# A nanobody against a Caulobacter excisionase-family protein

The target is a DNA-binding domain protein of the excisionase family from Caulobacter, and the sequence may cover just one domain. The site spans a helical face and the strands and loops beside it. All structures and binding changes here are computed, and none is confirmed by measurement.

Target: MTSKSDTPTSADRLAYRVREAAQVLAISRSRFYQLVAEGEIRVLKAGARTLVRHSELVAYLDRLEENAAAEHGMRPRRACRR

Starting nanobody: QVQLQESGGGLVQAGGSLRLSCAASGSISDAINLGWYRQAPGKQRELVAAIDSGGDIYYANSVKGRFTISRDNAANTVYLQMNSLKPEDTAVYYCNVLVVPGSGDNEAYWGQGTQVTVSS

The predicted pose of the binder on its target:
């Protein structure tokens, strides 16, 4: 059993550039910018750079999982409209 | 707080050119992303081109080599030069500006849209 050194990529990172964030989410940059413009993913300004926090990407994925659960027959939540 | 006004749309024959402008009521020098989106009837809105605060530019594959996004911070204006237009480019085009005021949440501003119609 070699403890082959894991090359930490996404798990150790606190922030990503836009191009990297899209790759981590497995979506196009076009889709990523659309999500930002729609308010689904929040970005940060660091000088001239645009960064995305790891926690924001996780929160987005958590919302996708919740939407999938709702779509999978948990319709009462939608029926309880305001 | 930022209001956006698109102009430059209209009817053009295939192969022609149009230049869209998006005038902002406030400074866009603080914008973290500037973009042009389009939506054709019955289709989802899609990103056409974007430029971020670091100068990185994105183009959708369908428009690469034909469209050019640019910005003029002094004039608070974003442009989209559209060349070699095709009927498939027919859509309402929207300008989008994303800002981060101080340490607050992202604020996204959208224009009202301008119609581009390309006849064959």
């Amino acid at each position: 059993m070699t403890s082959k050194s894991d090359t930490p990529t996404s798990a150790d990172r606190l922030a990503y550039r836009v191009r990297e964030a899209a790759q981590v989410l497995a979506i196009s940059r076009s889709r990523f910018y659309q999500l930002v413009a729609e308010g689904e993913i929040r970005v940060l300004k660091a000088g001239a750079r645009t960064l995305v926090r790891h926690s924001e990407l996780v929160a987005y994925l958590d919302r996708l999982e919740e939407n999938a659960a709702a779509e999978h027959g948990m319709r009462p939540r939608r029926a309880c409209r305001r | 707080q930022v209001q956006l006004q698109e102009s430059g749309g209209g009817l053009v024959q295939a192969g022609g050119s149009l230049r869209l402008s998006c005038a902002a009521s406030g400074s866009i020098s603080d914008a973290i992303n500037l973009g042009w989106y389009r939506q054709a009837p019955g289709k989802q809105r899609e990103l056409v081109a974007a430029i971020d605060s670091g100068g990185d530019i994105y183009y959708a594959n369908s428009v690469k080599g034909r469209f050019t996004i640019s910005r003029d911070n002094a004039a608070n204006t974003v442009y989209l030069q559209m060349n070699s237009l095709k009927p498939e480019d027919t859509a309402v085009y929207y300008c989008n500006v994303l800002v981060v005021p101080g340490s607050g949440d992202n604020e996204a501003y959208w224009g009202q849209g301008t119609q581009v119609t390309v006849s064959s």

Numbering runs sequentially along each chain, without an antibody scheme. Swaps are always in the binder, and each candidate is built on and compared with the best design so far.

## CDR1 and its neighbors

The first candidate combines N33->I and L98->V. Binder N33 rests against target Y33, and L98 in CDR3 against target V36. Bearing these swaps, the binder is predicted to bind much more strongly, and both are kept. I33 reaches target V36 as well as Y33, while V98 only grazes V36 and A37. Isoleucine plausibly suits this nonpolar patch better than an amide, though neither swap is tested alone.

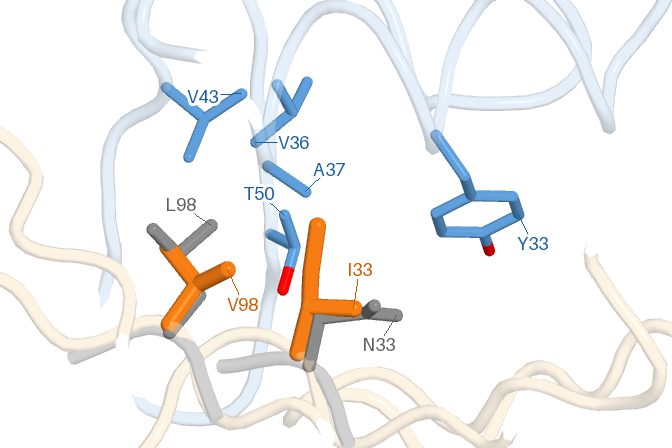
N33->I and L98->V near target Y33, V36 and A37, with old side chains gray, new ones orange and target residues blue. These views use one predicted model apiece and draw its polar contacts as dashes; the text goes by what most predictions agree on, which may be fewer bonds.

Next come D30->W, D52->N and Y58->R. Binder D30 forms a salt bridge with target K45, D52 contacts target T50, and Y58 covers target R29, S30 and Y33. The predicted effect on binding is strongly unfavorable. No reliable pose emerges to explain it, although an arginine beside target R29 could be repelled.

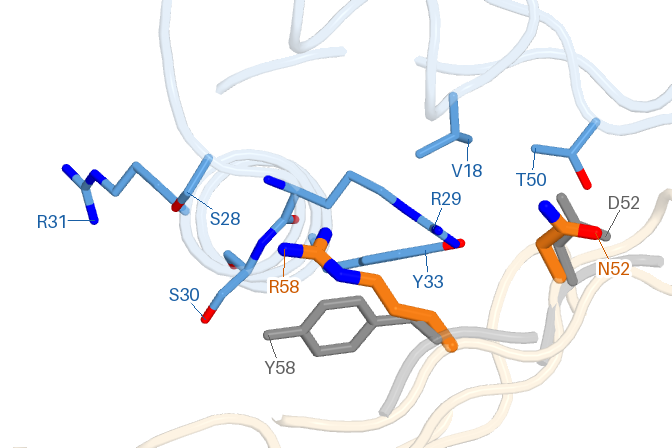
Y58->R and D52->N, laid onto the earlier pose, near target R29, Y33 and T50.

D30->G, I33->F and S53->I alter the K45 salt bridge, the contact with target Y33 and V36, and a serine that hydrogen-bonds to target A48 and T50. For this variant, we'd expect weaker binding. G30 bonds to K45 through its backbone, F33 misses V36, and I53 lies along the target's K45 to T50 stretch without the serine's hydrogen bonds. Either of the latter losses could matter.

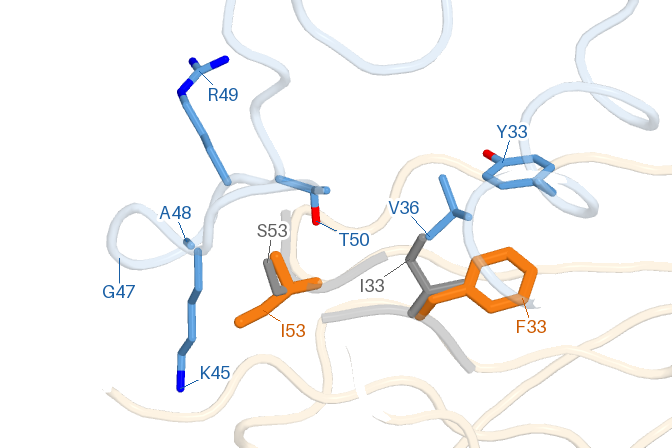
S53->I and I33->F near target Y33, V36, A48 and T50.

I32->V trims a residue that touches target V43 and K45 and bonds through its backbone to T50, while A108->I enlarges one facing target A37. Engagement with the target likely intensifies greatly, and both swaps carry forward. V32 keeps those contacts and also nestles against T50, and I108 stays on A37. A closer strand fit or more buried nonpolar surface could account for the gain.

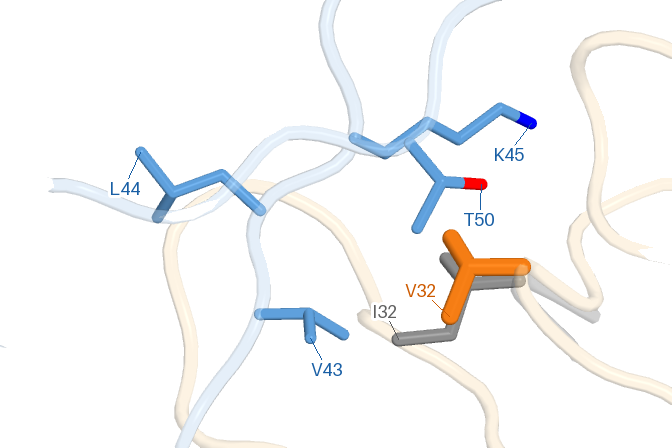
I32->V beside target V43, K45 and T50.

## The charged rim, CDR3 and position 33

D30->N and D56->G remove two acids, one paired with target K45 and the other now only loosely near target R19 and R29. The binder's predicted strength is essentially unchanged, so neither is kept. N30 just brushes K45, and G56 brushes target Y33. Neither charge appears essential, perhaps because water competes for such exposed pairs.

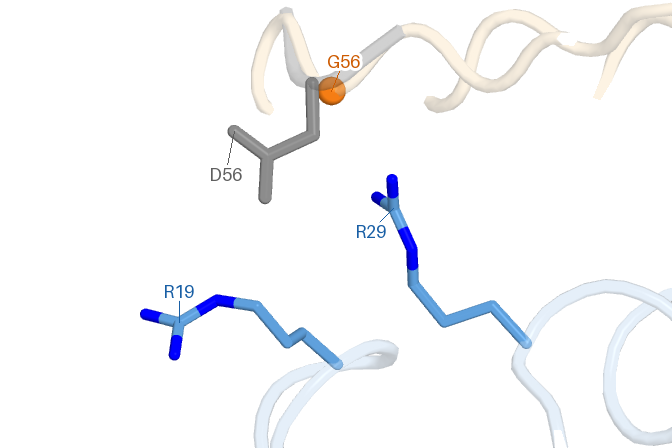
D56->G near target R19 and R29.

Another candidate joins D56->S, Y58->I and N106->D. Besides that loose acid and the tyrosine on the target's helix, it changes N106, which leans on target R42 and hydrogen-bonds to the backbone of target V43. The computed call is strongly unfavorable, and the complex cannot be placed with confidence. Aspartate lacks asparagine's side-chain hydrogen-bond donor, which is one possible cause.

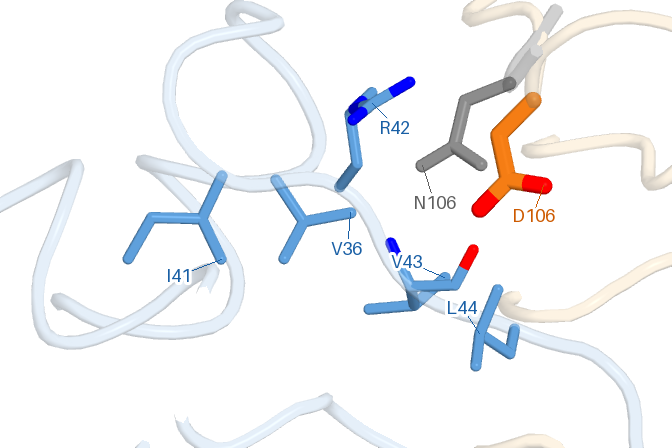
N106->D, laid onto the earlier pose, near target R42 and V43.

I33->A and N106->T shorten the residues facing target Y33 and V36, and target R42 and V43, respectively. We'd expect far weaker binding than the best design so far achieves. A33 retains only Y33, and T106 makes glancing contact without the hydrogen bond. Both probably fall short of their partners.

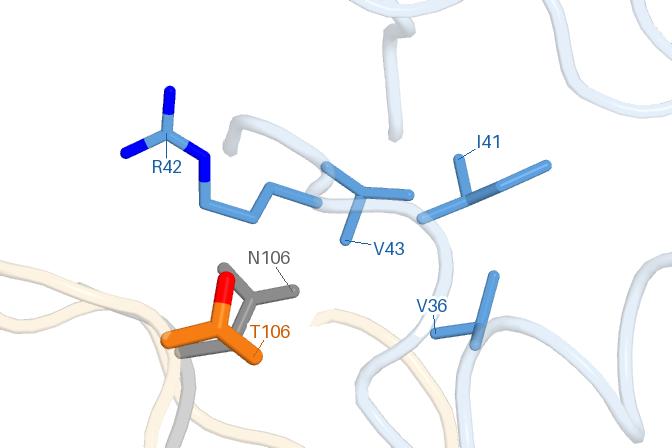
N106->T near target R42 and V43.

I33->L and N106->L put leucine at those same two contacts. Engagement likely fades sharply. The binder adopts a different pose, with L33 against target Y33 and Q34, and L106 moved to target Y33, V36 and T50. The rearrangement suggests that nonpolar character alone cannot preserve the fit.

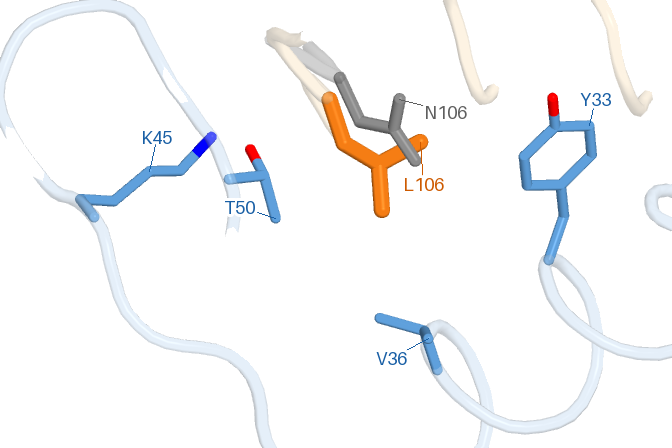
N106->L near target Y33, V36, K45 and T50, with the old binder laid onto the new pose.

The next swaps are I33->E, G54->S and D105->A. Binder I33 sits on target Y33 and V36, G54 shares a backbone hydrogen bond with target A48, and D105 pairs with target R42. With these, the binder is predicted to bind much less strongly. S54 preserves its bond, but E33 loses V36 and A105 loses the salt bridge. Placing a charge on the nonpolar patch is a plausible cost.

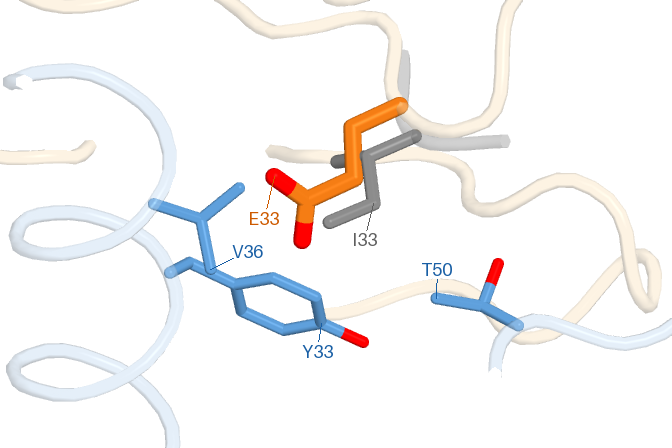
I33->E near target Y33, V36 and T50.

## CDR2 and the surrounding loops

D30->H, I33->V and D52->E change the residues touching target K45, Y33 and V36, and T50, respectively. The predicted effect is neutral, and the swaps are set aside. H30 gives up the salt bridge and V33 gives up V36, while the longer E52 reaches target V18 and hydrogen-bonds to target Y33. Gains and losses may cancel, and V36 contact from position 33 seems dispensable in this combination.

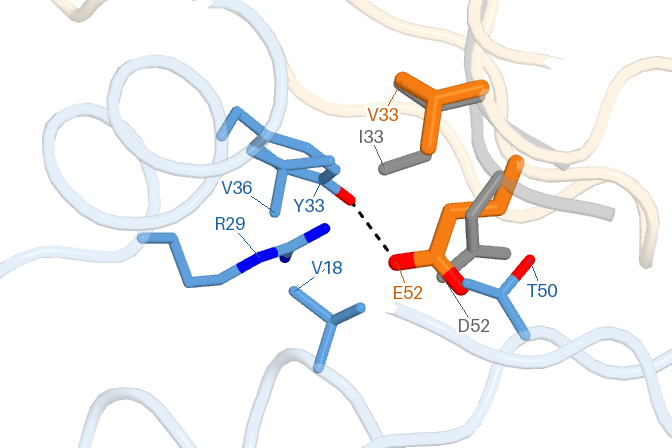
D52->E and I33->V near target V18, Y33, V36 and T50.

S53->H and G54->P replace the pair that hydrogen-bonds to target A48 and T50, and N96->R replaces a residue skimming target A37. We'd expect much weaker binding. R96 settles against A37, but H53 and P54 lose the hydrogen bonds. Proline has no backbone NH and histidine is bulky, so the turn probably no longer matches the target's backbone.

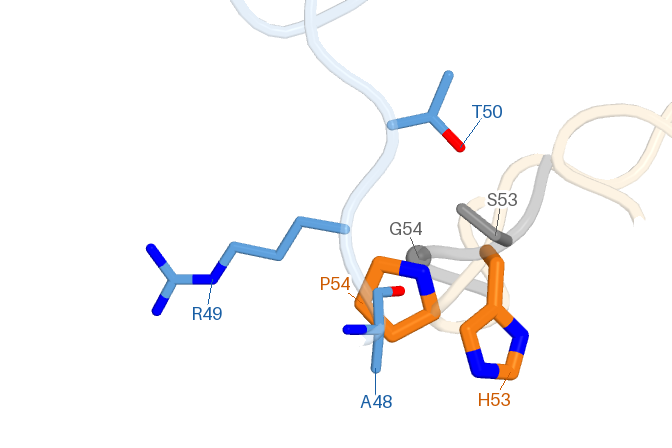
S53->H and G54->P beside target A48, R49 and T50.

D30->G, D52->E and G102->R involve the K45 salt bridge, the contact with target T50, and a CDR3 position with no steady partner. Engagement likely intensifies, and this becomes the best design so far. E52 again contacts target V18 and bonds to Y33, while binder V100 gains target L44 and K45. G30 only grazes K45, and R102 finds no lasting contact. Glutamate's reach is an attractive explanation, but it is never isolated.

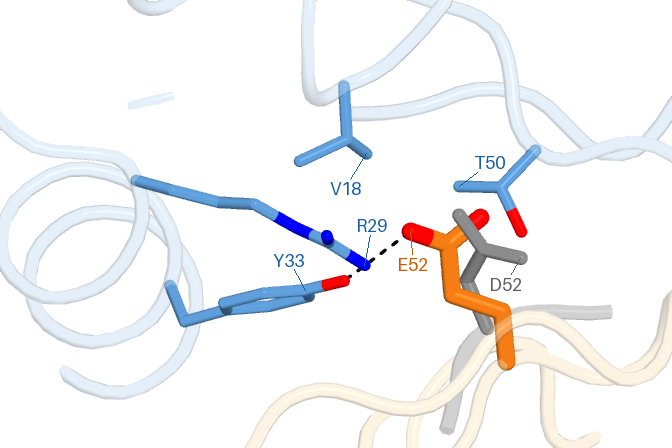
D52->E near target V18, R29, Y33 and T50.

D56->S and N106->D return, this time with binder Y58 intact. D56 now forms salt bridges with target R19 and R29, and N106 still bonds to the V43 backbone. The binder is predicted to bind far less strongly, again without a dependable pose. Since glycine at 56 is tolerated in an earlier candidate, suspicion falls mainly on N106->D.

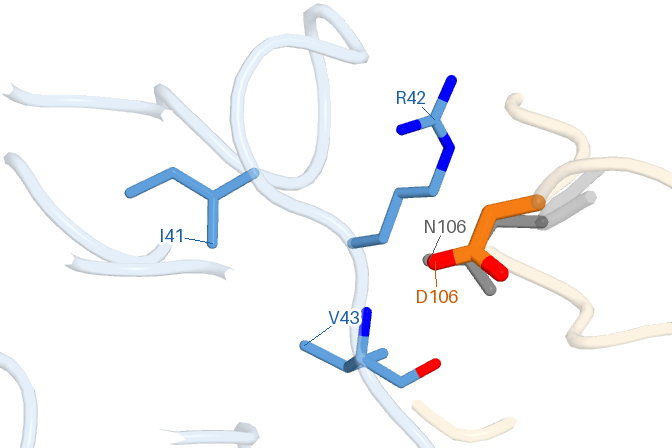
N106->D, laid onto the earlier pose, near target I41, R42 and V43.

## Along the target's helix

Y58->Q replaces the ring over target R29, S30 and Y33, and V98->W enlarges the residue on target V36. The computed call is strongly unfavorable. Q58 hydrogen-bonds to R29 and S30, and W98 extends to target R42 and V43, but binder V100 and N106 lose packing contacts there. Tryptophan may crowd its neighbors, and glutamine may be a poor substitute for a broad ring.

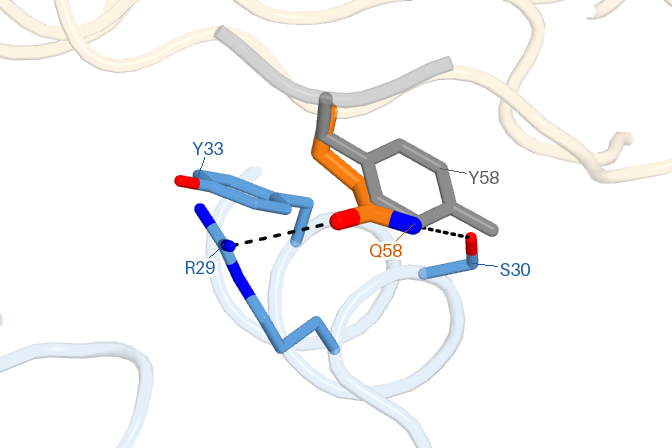
Y58->Q against target R29, S30 and Y33.

S29->P and G30->D change two binder residues that skim target K45, and Y58->W changes the same ring on the helix. We'd expect binding on par with the best design so far, which stays in place. P29 makes a backbone bond to K45, D30 restores the salt bridge, and W58 keeps the tyrosine's partners. A different aromatic appears acceptable, while the added K45 contacts bring no evident gain.

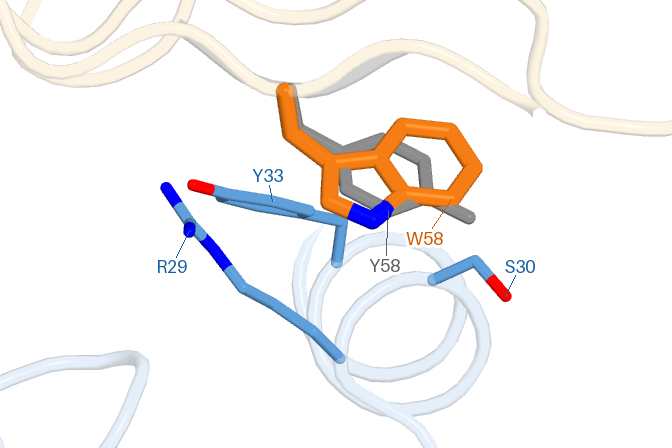
Y58->W against target R29, S30 and Y33.

G30->D comes next with E52->Y and Y58->I, altering the light K45 contact, the glutamate on target V18 and Y33, and the ring beside it. Engagement likely fades steeply. D30 pairs with K45, but Y52 loses V18 and the hydrogen bond, and I58 merely brushes target S30. Binder V32 and I33 also lose target T50, suggesting that the disturbance spreads into CDR1.

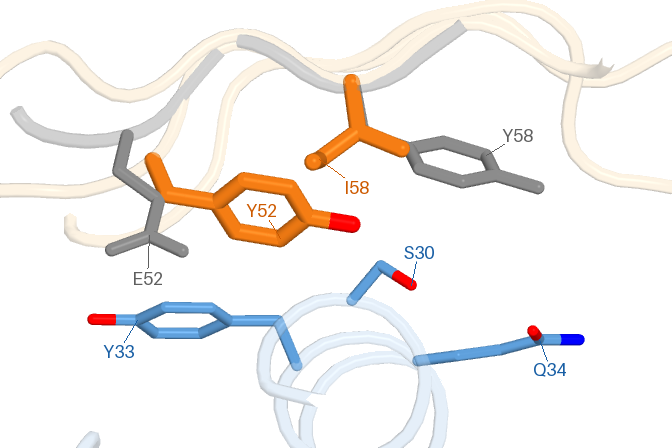
E52->Y and Y58->I near target S30, Y33 and Q34, with the old binder laid onto the new pose.

E52->H, N96->M and I108->M replace that glutamate and two residues resting on target A37. So modified, the binder is predicted to bind much less strongly. No trustworthy pose is available, so the contacts cannot identify a cause.

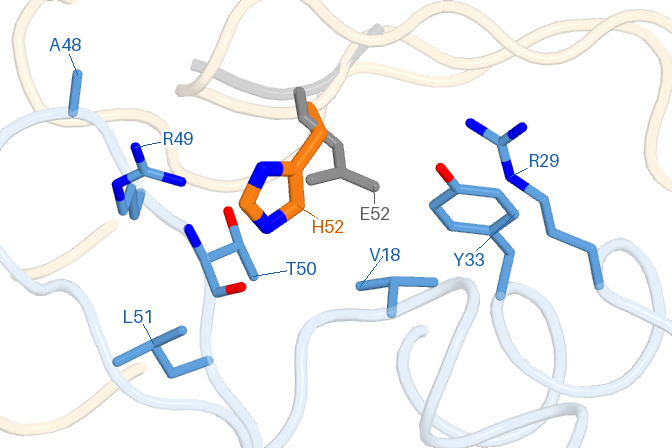
E52->H, laid onto the earlier pose, near target V18, R29 and Y33.

G30->K and I108->L change the residues grazing target K45 and resting on target A37. The predicted call is neutral, and neither is kept. K30 remains marginal, while L108 touches target A37 and E38. Both positions seem to allow some variety.

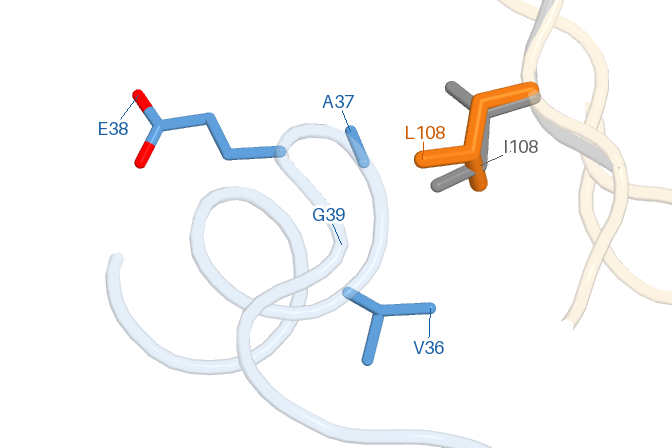
I108->L near target A37 and E38.

## The resulting design

The overall best carries D30->G, I32->V, N33->I, D52->E, L98->V, G102->R and A108->I. It is predicted to bind far more strongly than the starting nanobody, with a confidently modelled interface.

Final nanobody: QVQLQESGGGLVQAGGSLRLSCAASGSISGAVILGWYRQAPGKQRELVAAIESGGDIYYANSVKGRFTISRDNAANTVYLQMNSLKPEDTAVYYCNVVVVPRSGDNEIYWGQGTQVTVSS

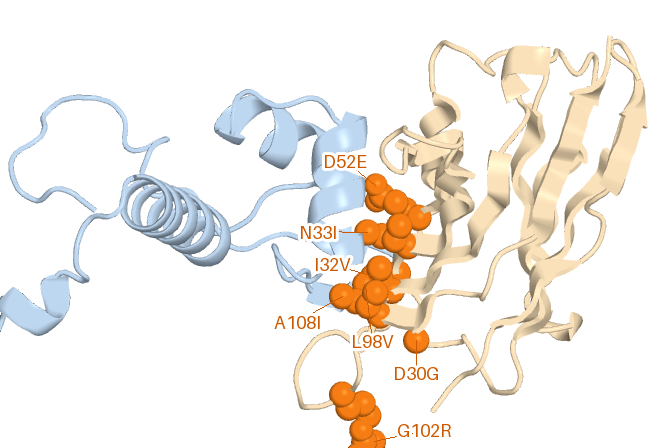
The final complex, with the target pale blue, the binder pale orange and side chains that differ from the start as orange spheres.

## What this target wants

Every candidate combines swaps, so preferences at single positions remain inferences. On the target's Y33, V36 and A37 face, the predictions favor aliphatic binder residues: isoleucine or perhaps valine at 33, valine at 98, and isoleucine or leucine at 108. They also favor glutamate at 52, reaching target V18 and Y33, and tyrosine or tryptophan at 58, covering target R29 and S30.

Along the target's strands and loops, they favor valine at binder 32 and the hydrogen bonds from binder S53 and G54 to target A48, and from N106 to target V43. Binder D105 is worth retaining opposite target R42, whereas the salt bridge to target K45 looks optional.

The predictions argue against replacing N106, removing the aromatic ring at 58, putting rings at 52, or adding bulk at 53 or 98. Alanine, glutamate, leucine and phenylalanine at binder 33 all appear only in candidates with weaker predicted binding.